The starting design is a nanobody of 126 residues, modelled against a rubrerythrin diiron-binding domain-containing protein from Bacillaceae. The target sequence may be just one domain of that protein.

Target: MDVLTQVELHQLEELLRSEHAAAAKFRMYADYSSDQGVKKLCEQLADRHREHFIALMRQLPKSDTRIQ

Starting nanobody: QVQLQESGGGLVAAGGSLRLSCAASGNISGIRLMGWYRQAPGKERELVASILLDFYINYADSVKGRFTISRDNAKNTVYLAMASLKPEDTAVYYCAAGNAGGVTDLDDLAGEYDYWGQGTQVTVSS

Structure prediction before any mutation:
């Protein structure tokens, strides 16, 4: 059973915010890029950050009884 | 064990504005997802807007640019600012909340709402 401290929960939520912001930033860079190689790379980086966001969401407890 | 109380509904002329509020009380420590749904007579309940934590926001296409969801974590309250209202926005508006921990599909959060309010009527007249 995974038990998170309040500090770890706060860190996880800050990581979620960071990954969301990074995904949005690379999506914007892709949208404004005219070079197809750069556009594709930025799209891939945006997708990677979204995958990280989803992975971090999986670590959030389903019940508040799993938080120290 | 979470109670949601909506307020701010009413009758408004087309083109007008309203702001809905939903206060959460009870065992709220695990609430990360809040949202607004609406149901018009004879229609299925549909998502209007959602906010996960305080930054991951989604809107239904029909309300983009007109409605704004926001959340005050200190008061555990979510708001829906509605502008440029149309008669087709007439519905009962429901506040919903849930944990969303362990979610695997961020494009489909409908199953992550555990608690629902009683609803508030919004009526937009022509």
């Amino acid at each position: 059973m995974d038990v998170l401290t309040q500090v770890e929960l706060h860190q996880l939520e800050e990581l979620l915010r960071s990954e969301h912001a990074a995904a949005a930033k690379f999506r914007m860079y892709a949208d404004y890029s005219s070079d197809q190689g750069v556009k594709k790379l930025c799209e891939q980086l945006a997708d990677r950050h979204r995958e990280h966001f989803i992975a971090l969401m999986r670590q959030l407890p389903k019940s508040d009884t799993r938080i120290q | 064990q979470v109670q949601l109380q909506e307020s701010g509904g009413g009758l408004v002329a087309a083109g007008g504005s309203l702001r809905l509020s939903c206060a959460a009380s009870g065992n709220i420590s695990g609430i990360r997802l809040m949202g607004w749904y609406r149901q018009a007579p004879g229609k299925e309940r549909e998502l209007v807007a959602s906010i996960l934590l305080d930054f991951y926001i989604n809107y239904a296409d029909s309300v983009k640019g007109r409605f704004t969801i926001s959340r005050d974590n200190a008061k555990n309250t979510v708001y829906l600012a509605m502008a440029s209202l149309k008669p087709e926005d007439t519905a009962v508006y429901y506040c919903a909340a849930g944990n969303a921990g362990g979610v695997t599909d961020l494009d489909d959060l409908a199953g992550e709402y555990d608690y629902w309010g009683q609803g508030t009527q919004v009526t937009v007249s022509s």

Residues are numbered sequentially along each chain, with no antibody numbering scheme. Every structure and every change in binding described here is computed, and none has been confirmed by measurement.

The nanobody sits across a helical face of the target and the loop that follows it. In CDR2, L52, L53, F55 and Y56 cover the target's E13, L16, R17, H20, F53 and M57, while D54 forms a salt bridge with the target's R17. In CDR3, V103 and L106 rest against the target's M57, F53 and I54, and D107 pairs with its R50. The target's loop from L60 to D64 is met by N27, S29 and R32 of CDR1 and N99 of CDR3.

Each mutant is made from the reference, the best design up to that point, and compared with it. All mutations are in the nanobody.

Q: D54 in CDR2 forms the salt bridge with the target's R17, and L106 in CDR3 lies against its F53 and I54. Is predicted binding lower or higher after D54W/L106F?

A: Lower, so the starting design remains the reference. The mutant has no reliable modelled placement from which to read contacts. Losing the charge pair or crowding the helices with larger rings could be responsible, and the two mutations cannot be separated.

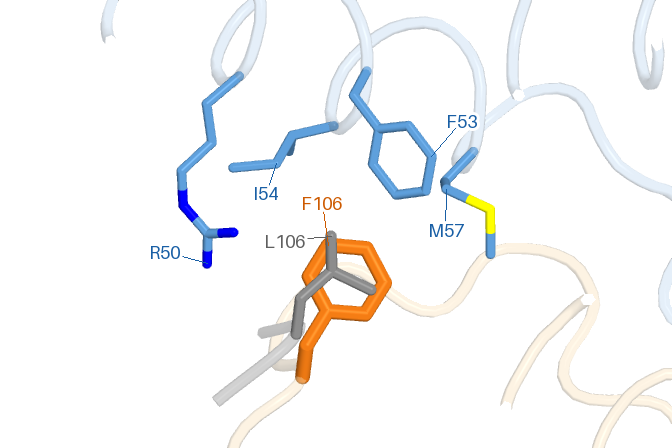
L106F near the target's R50, F53, I54 and M57, with the old side chain gray, the new one orange and target residues blue. Only one of the repeated predictions is pictured each time, with dashes for its possible hydrogen bonds; some don't hold up in repeat predictions, and the text doesn't count them.

Q: A110 in CDR3 makes no lasting contact with the target. Is A110E likely to strengthen binding?

A: No, it is probably neutral, and it is not kept. The glutamate finds no partner either. Elsewhere, the nanobody's G30 gains a backbone hydrogen bond to the target's D64 and L106 reaches the target's R50, without a net predicted benefit.

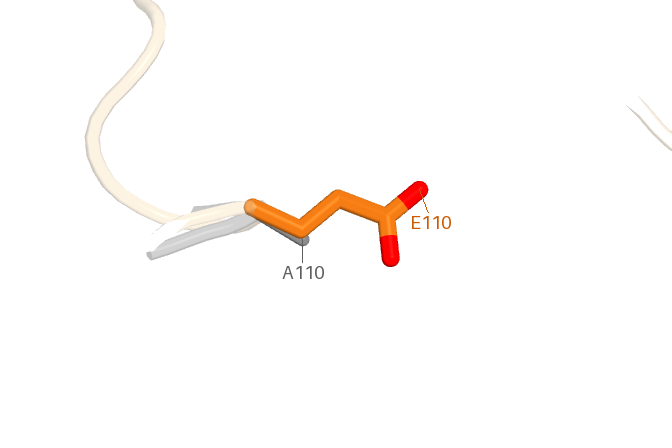
A110E, with no target residue near enough to be drawn.

Q: E112, also in CDR3, has no stable contact with the target. Say whether E112Q raises predicted binding.

A: It doesn't; predicted binding is about flat, and the reference stays. Q112 is equally unengaged, which suggests that the charge at this position matters little to the interface.

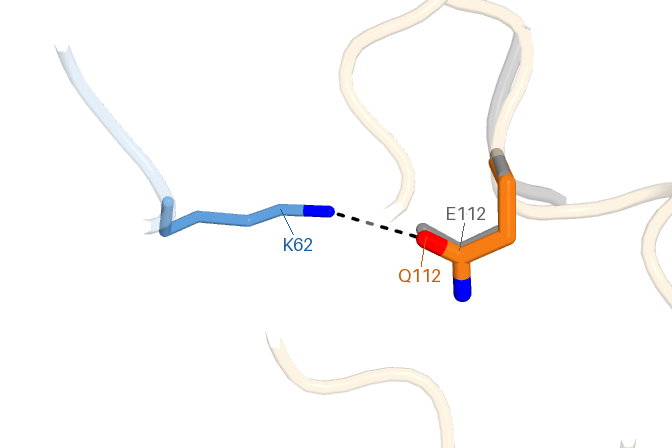
E112Q, shown with the target's K62.

Q: G30 in CDR1 only grazes the target's D64. Determine whether G30L is predicted to retain, exceed or fall short of the binding of the reference.

A: It exceeds it in the prediction, and G30L becomes the reference. The leucine lies along the target's P61, K62 and S63, probably supplying surface that glycine, with no side chain, cannot.

Other contacts shift too. The nanobody's N99 moves its hydrogen bond from the backbone of the target's K62 to that of P61, and G102 loses its backbone bond with the target's M57. L52 replaces Y56 against the target's F53, and L106 adds a contact with its R50.

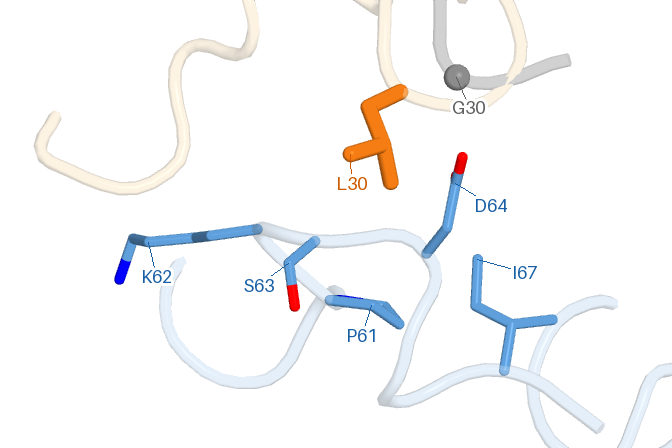
G30L beside the target's P61, K62, S63, D64 and I67.

Q: S29 in CDR1 hydrogen-bonds to the target's D64. Is predicted binding lower or higher after S29K?

A: Neither; it is essentially the same, and the mutation is set aside. The lysine only brushes D64. Opposite charges might seem a natural match, but no salt bridge forms in this model.

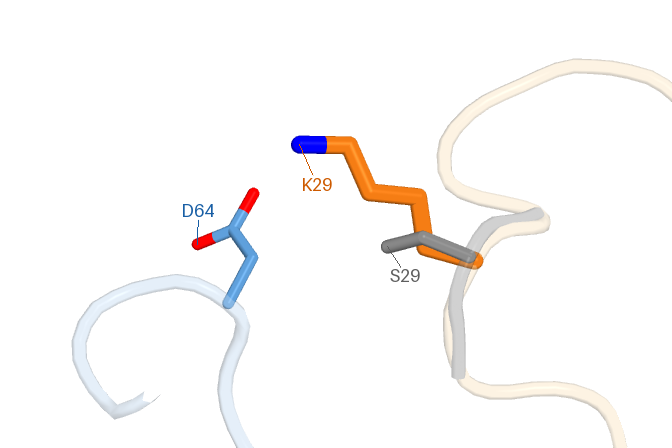
S29K beside the target's D64.

Q: R32 in CDR1 leans on the target's L60 and P61, and N99 in CDR3 touches its K62. Both hydrogen-bond to the P61 backbone. Is R32M/N99Q likely to strengthen binding?

A: No, it probably weakens it, and the G30L reference stands. M32 touches the target's L9, E13 and L60, while Q99 moves to its S63 and bonds to the backbone there. The nanobody's L30 loses its own contact with S63.

Neither new residue holds P61, which may be the cost, even though the nanobody's G101 picks up a backbone bond to it. Either mutation could be to blame.

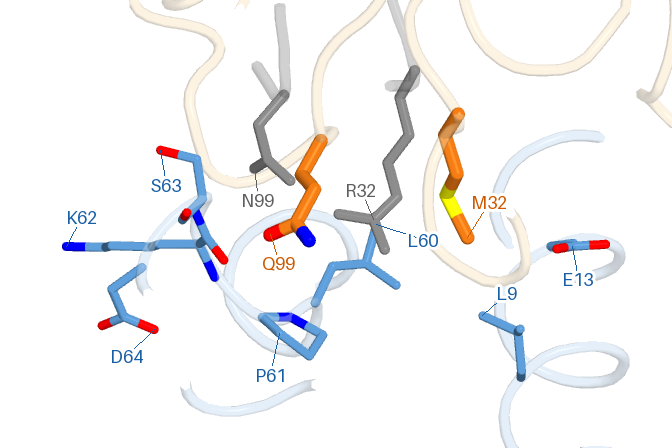
R32M/N99Q with the target's L9, E13 and L60 through D64.

Q: D54 pairs with the target's R17, and L106 now touches its R50, F53 and I54. Say whether D54Q/L106W raises predicted binding.

A: It doesn't; it lowers it sharply, and the mutant is discarded. The modelled complex is too uncertain to interpret. Like D54W/L106F, this mutant removes the acid facing R17 and puts an aromatic ring at position 106. One or both changes seem poorly tolerated, but neither is tested alone.

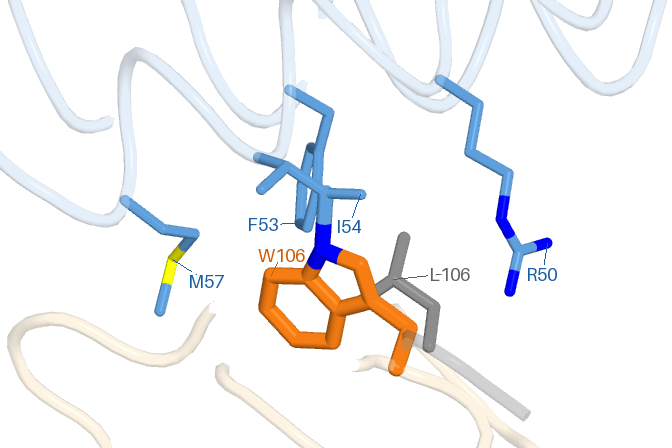
L106W near the target's R50, F53, I54 and M57.

Q: N27 in CDR1 is only in marginal contact with the target's D64 in this reference. Determine whether N27Q is predicted to retain, exceed or fall short of the reference's binding.

A: It roughly retains it in the prediction and is not carried forward. The longer amide has no persistent contact, so the marginal one it gives up is probably worth little.

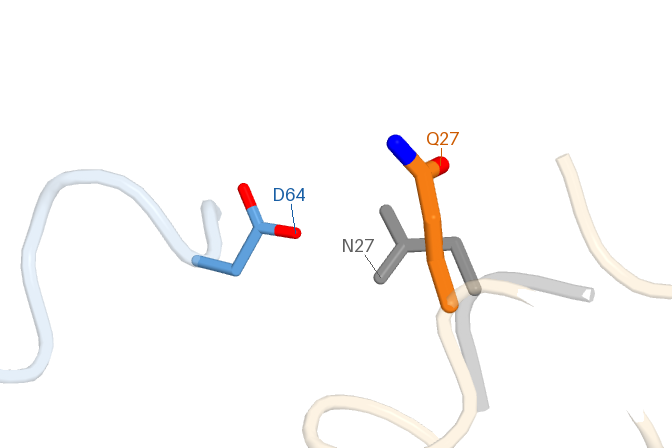
N27Q, shown with the target's D64.

Q: L106 rests against the target's R50, F53 and I54. Is predicted binding lower or higher after L106P?

A: Neither; it is about the same, so leucine stays. Proline keeps the contacts with F53 and I54 but not R50, and several contacts in CDR1 and CDR2 are exchanged. A compact nonpolar residue appears sufficient here, although that does not establish whether a large one would fit.

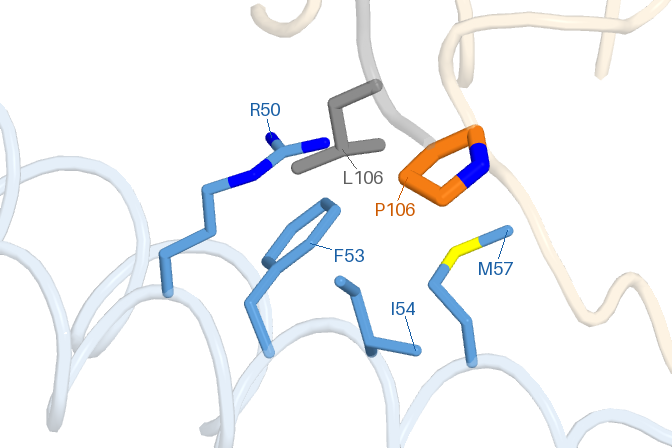
L106P near the target's R50, F53, I54 and M57.

Q: L30 lies along the target's P61, K62 and S63, while N99 touches its K62 and bonds to the P61 backbone. Is L30S/N99P likely to strengthen binding?

A: No, it is probably neutral, and the reference is unchanged. S30 sits against the target's S63 and D64, and P99 scarcely reaches K62. The nanobody's L53 trades the target's L16 for E13, and T104 gains a contact with its R58. Either leucine and asparagine are both replaceable, or the changes offset each other.

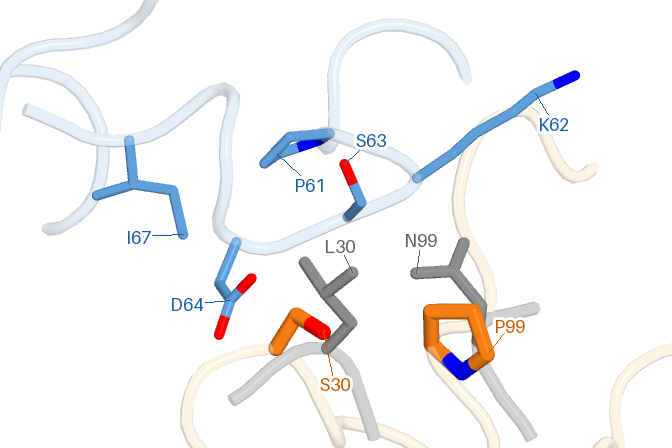
L30S/N99P with the target's P61 through D64 and I67.

Q: L30 covers the target's P61 through S63, and R32 contacts its L60 and P61, with a hydrogen bond to the P61 backbone. Say whether L30S/R32W raises predicted binding.

A: It does, by a large predicted margin, and this mutant becomes the reference. W32 nestles among the target's L9, L60, P61 and I67 and keeps the bond to P61, while S30 touches S63. The nanobody's framework K75 gains a salt bridge with the target's E13. L53 also reaches E13, Y56 regains the target's F53, and V103 leaves its M57.

Tryptophan plausibly suits this site because its broad ring can cover a nonpolar cluster while its NH can donate a hydrogen bond. This double mutant alone cannot apportion the credit.

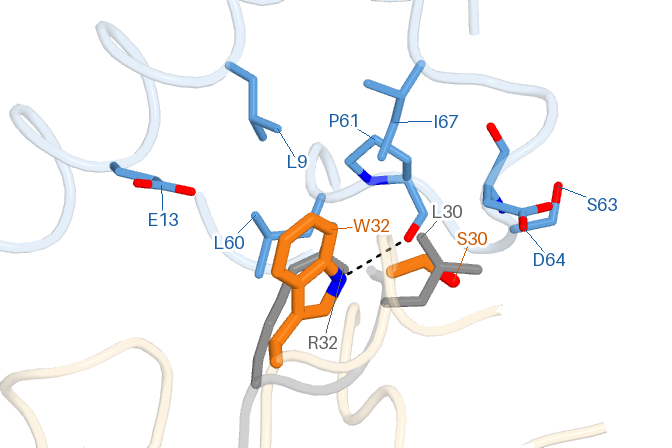
L30S/R32W with the target's L9, E13, L60, P61, S63, D64 and I67.

Q: L52 in CDR2 sits against the target's F53 and M57. Determine whether L52T is predicted to retain, exceed or fall short of the binding of the reference.

A: It falls far short in the prediction and is dropped. No dependable binding arrangement emerges. Threonine is shorter and more polar than leucine, so it probably leaves these hydrophobic side chains poorly covered.

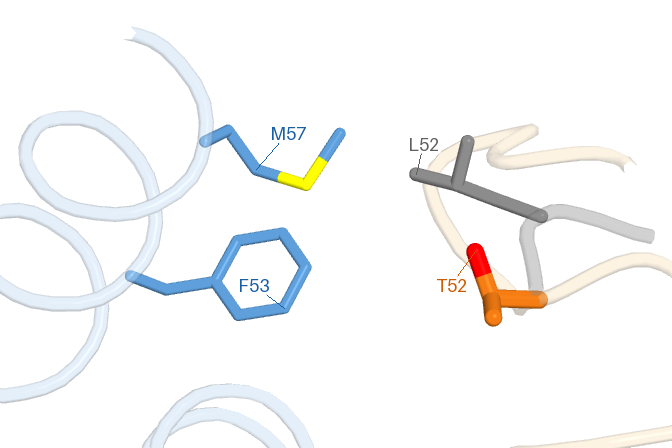
L52T beside the target's F53 and M57.

Q: G101 in CDR3 hydrogen-bonds through its backbone to the target's K62. Is predicted binding lower or higher after G101L?

A: Much lower, so glycine stays. The mutant cannot be placed on the target with confidence, leaving no contacts to explain the loss. There may be no room for leucine, or CDR3 may need a backbone shape that glycine adopts more easily.

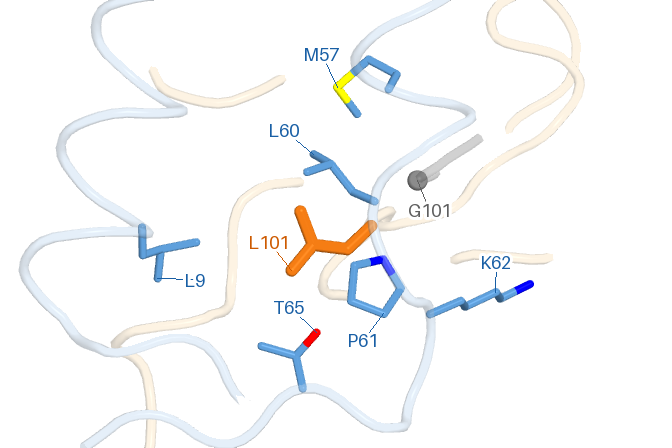
G101L with the target's L9, M57, L60, P61, K62 and T65.

Q: W32 contacts the target's L9, L60, P61 and I67 and bonds to the P61 backbone. Is W32M likely to strengthen binding?

A: No, it probably weakens it greatly, and the reference holds. Methionine keeps only L9 and L60, and the nanobody's S30 loses the target's S63. New contacts from S29 to the target's I67 and from N99 to its K62 backbone do not compensate. As a single mutation, this points to tryptophan itself, suggesting that a slimmer nonpolar chain cannot do its job.

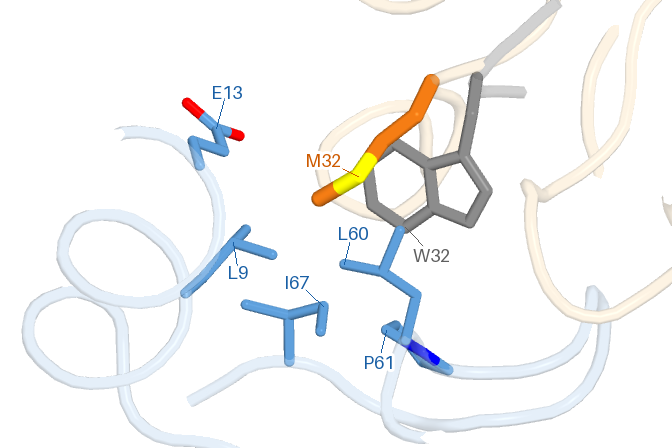
W32M among the target's L9, E13, L60, P61 and I67.

Q: W32 spans the target's L9, L60, P61 and I67, with its hydrogen bond to P61. Say whether W32F raises predicted binding.

A: It doesn't; it lowers it greatly, and tryptophan is kept. Phenylalanine touches L9, L60 and P61 but misses I67 and the hydrogen bond. The nanobody's G102 also loses a backbone bond with the target's M57. An aromatic ring alone seems insufficient, and tryptophan's reach, its NH or both probably matter.

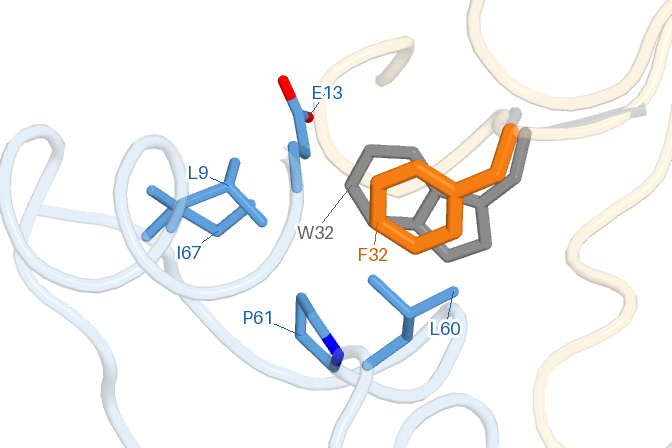
W32F among the target's L9, E13, L60, P61 and I67.

Q: With S30 and W32 in place, S29 only skims the target's D64 and I67. Determine whether S29K is predicted to retain, exceed or fall short of the binding of this reference.

A: It exceeds it in the prediction and becomes the reference. K29 lies against D64 and bonds to it through its own backbone, and the neighbouring I28 adds a similar bond. The nanobody's G101 gains a backbone bond with the target's R58, while G102 loses its bond with M57.

No salt bridge to D64 appears, so the gain may come from how CDR1 settles against the loop. The same mutation was neutral alongside L30 and R32, which shows that its predicted effect depends on its neighbours.

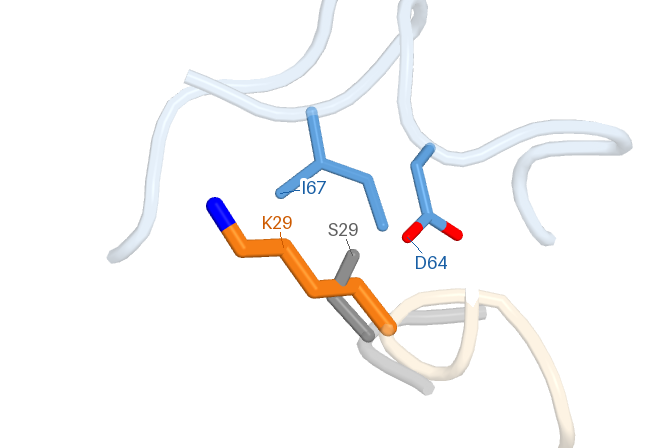
S29K beside the target's D64 and I67.

The best design overall is S29K/G30S/R32W relative to the start. Its predicted binding is far better than the starting nanobody's, and its interface is modelled with confidence.

Final nanobody: QVQLQESGGGLVAAGGSLRLSCAASGNIKSIWLMGWYRQAPGKERELVASILLDFYINYADSVKGRFTISRDNAKNTVYLAMASLKPEDTAVYYCAAGNAGGVTDLDDLAGEYDYWGQGTQVTVSS

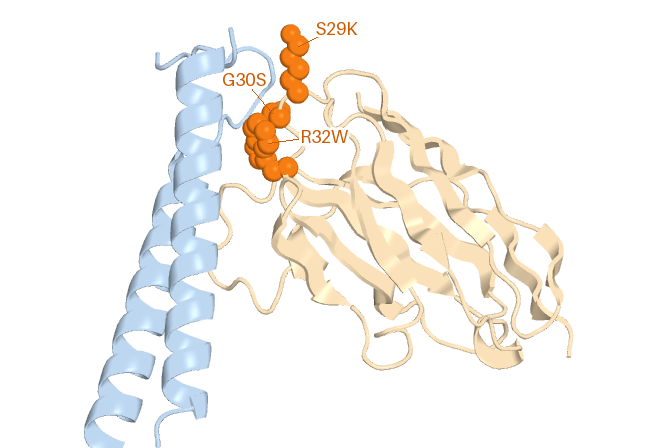
The whole final complex, with the target pale blue, the nanobody pale orange and the side chains that differ from the start as orange spheres.

On the target's loop, the predictions favor tryptophan at nanobody position 32, covering the target's L9, L60, P61 and I67 and bonding to the P61 backbone. Alongside it they favor K29, in a CDR1 where I28, K29 and S30 all hydrogen-bond to the target's D64. In CDR3 they favor glycine at 101, close against the target's backbone.

On the helices, they favor leucine at nanobody position 52 against the target's F53 and M57, and leucine or proline at 106 against its F53 and I54. The best model also keeps L53, F55 and Y56 over the helical face, with D54, K75 and D107 paired to the target's R17, E13 and R50, though none of these six is mutated alone.

The predictions argue against methionine or phenylalanine at nanobody position 32, threonine at 52, leucine at 101, and replacing D54 together with an aromatic residue at 106. They show little to gain from the mutations tried at 27, 110 and 112, where the side chains have little or no hold on the target.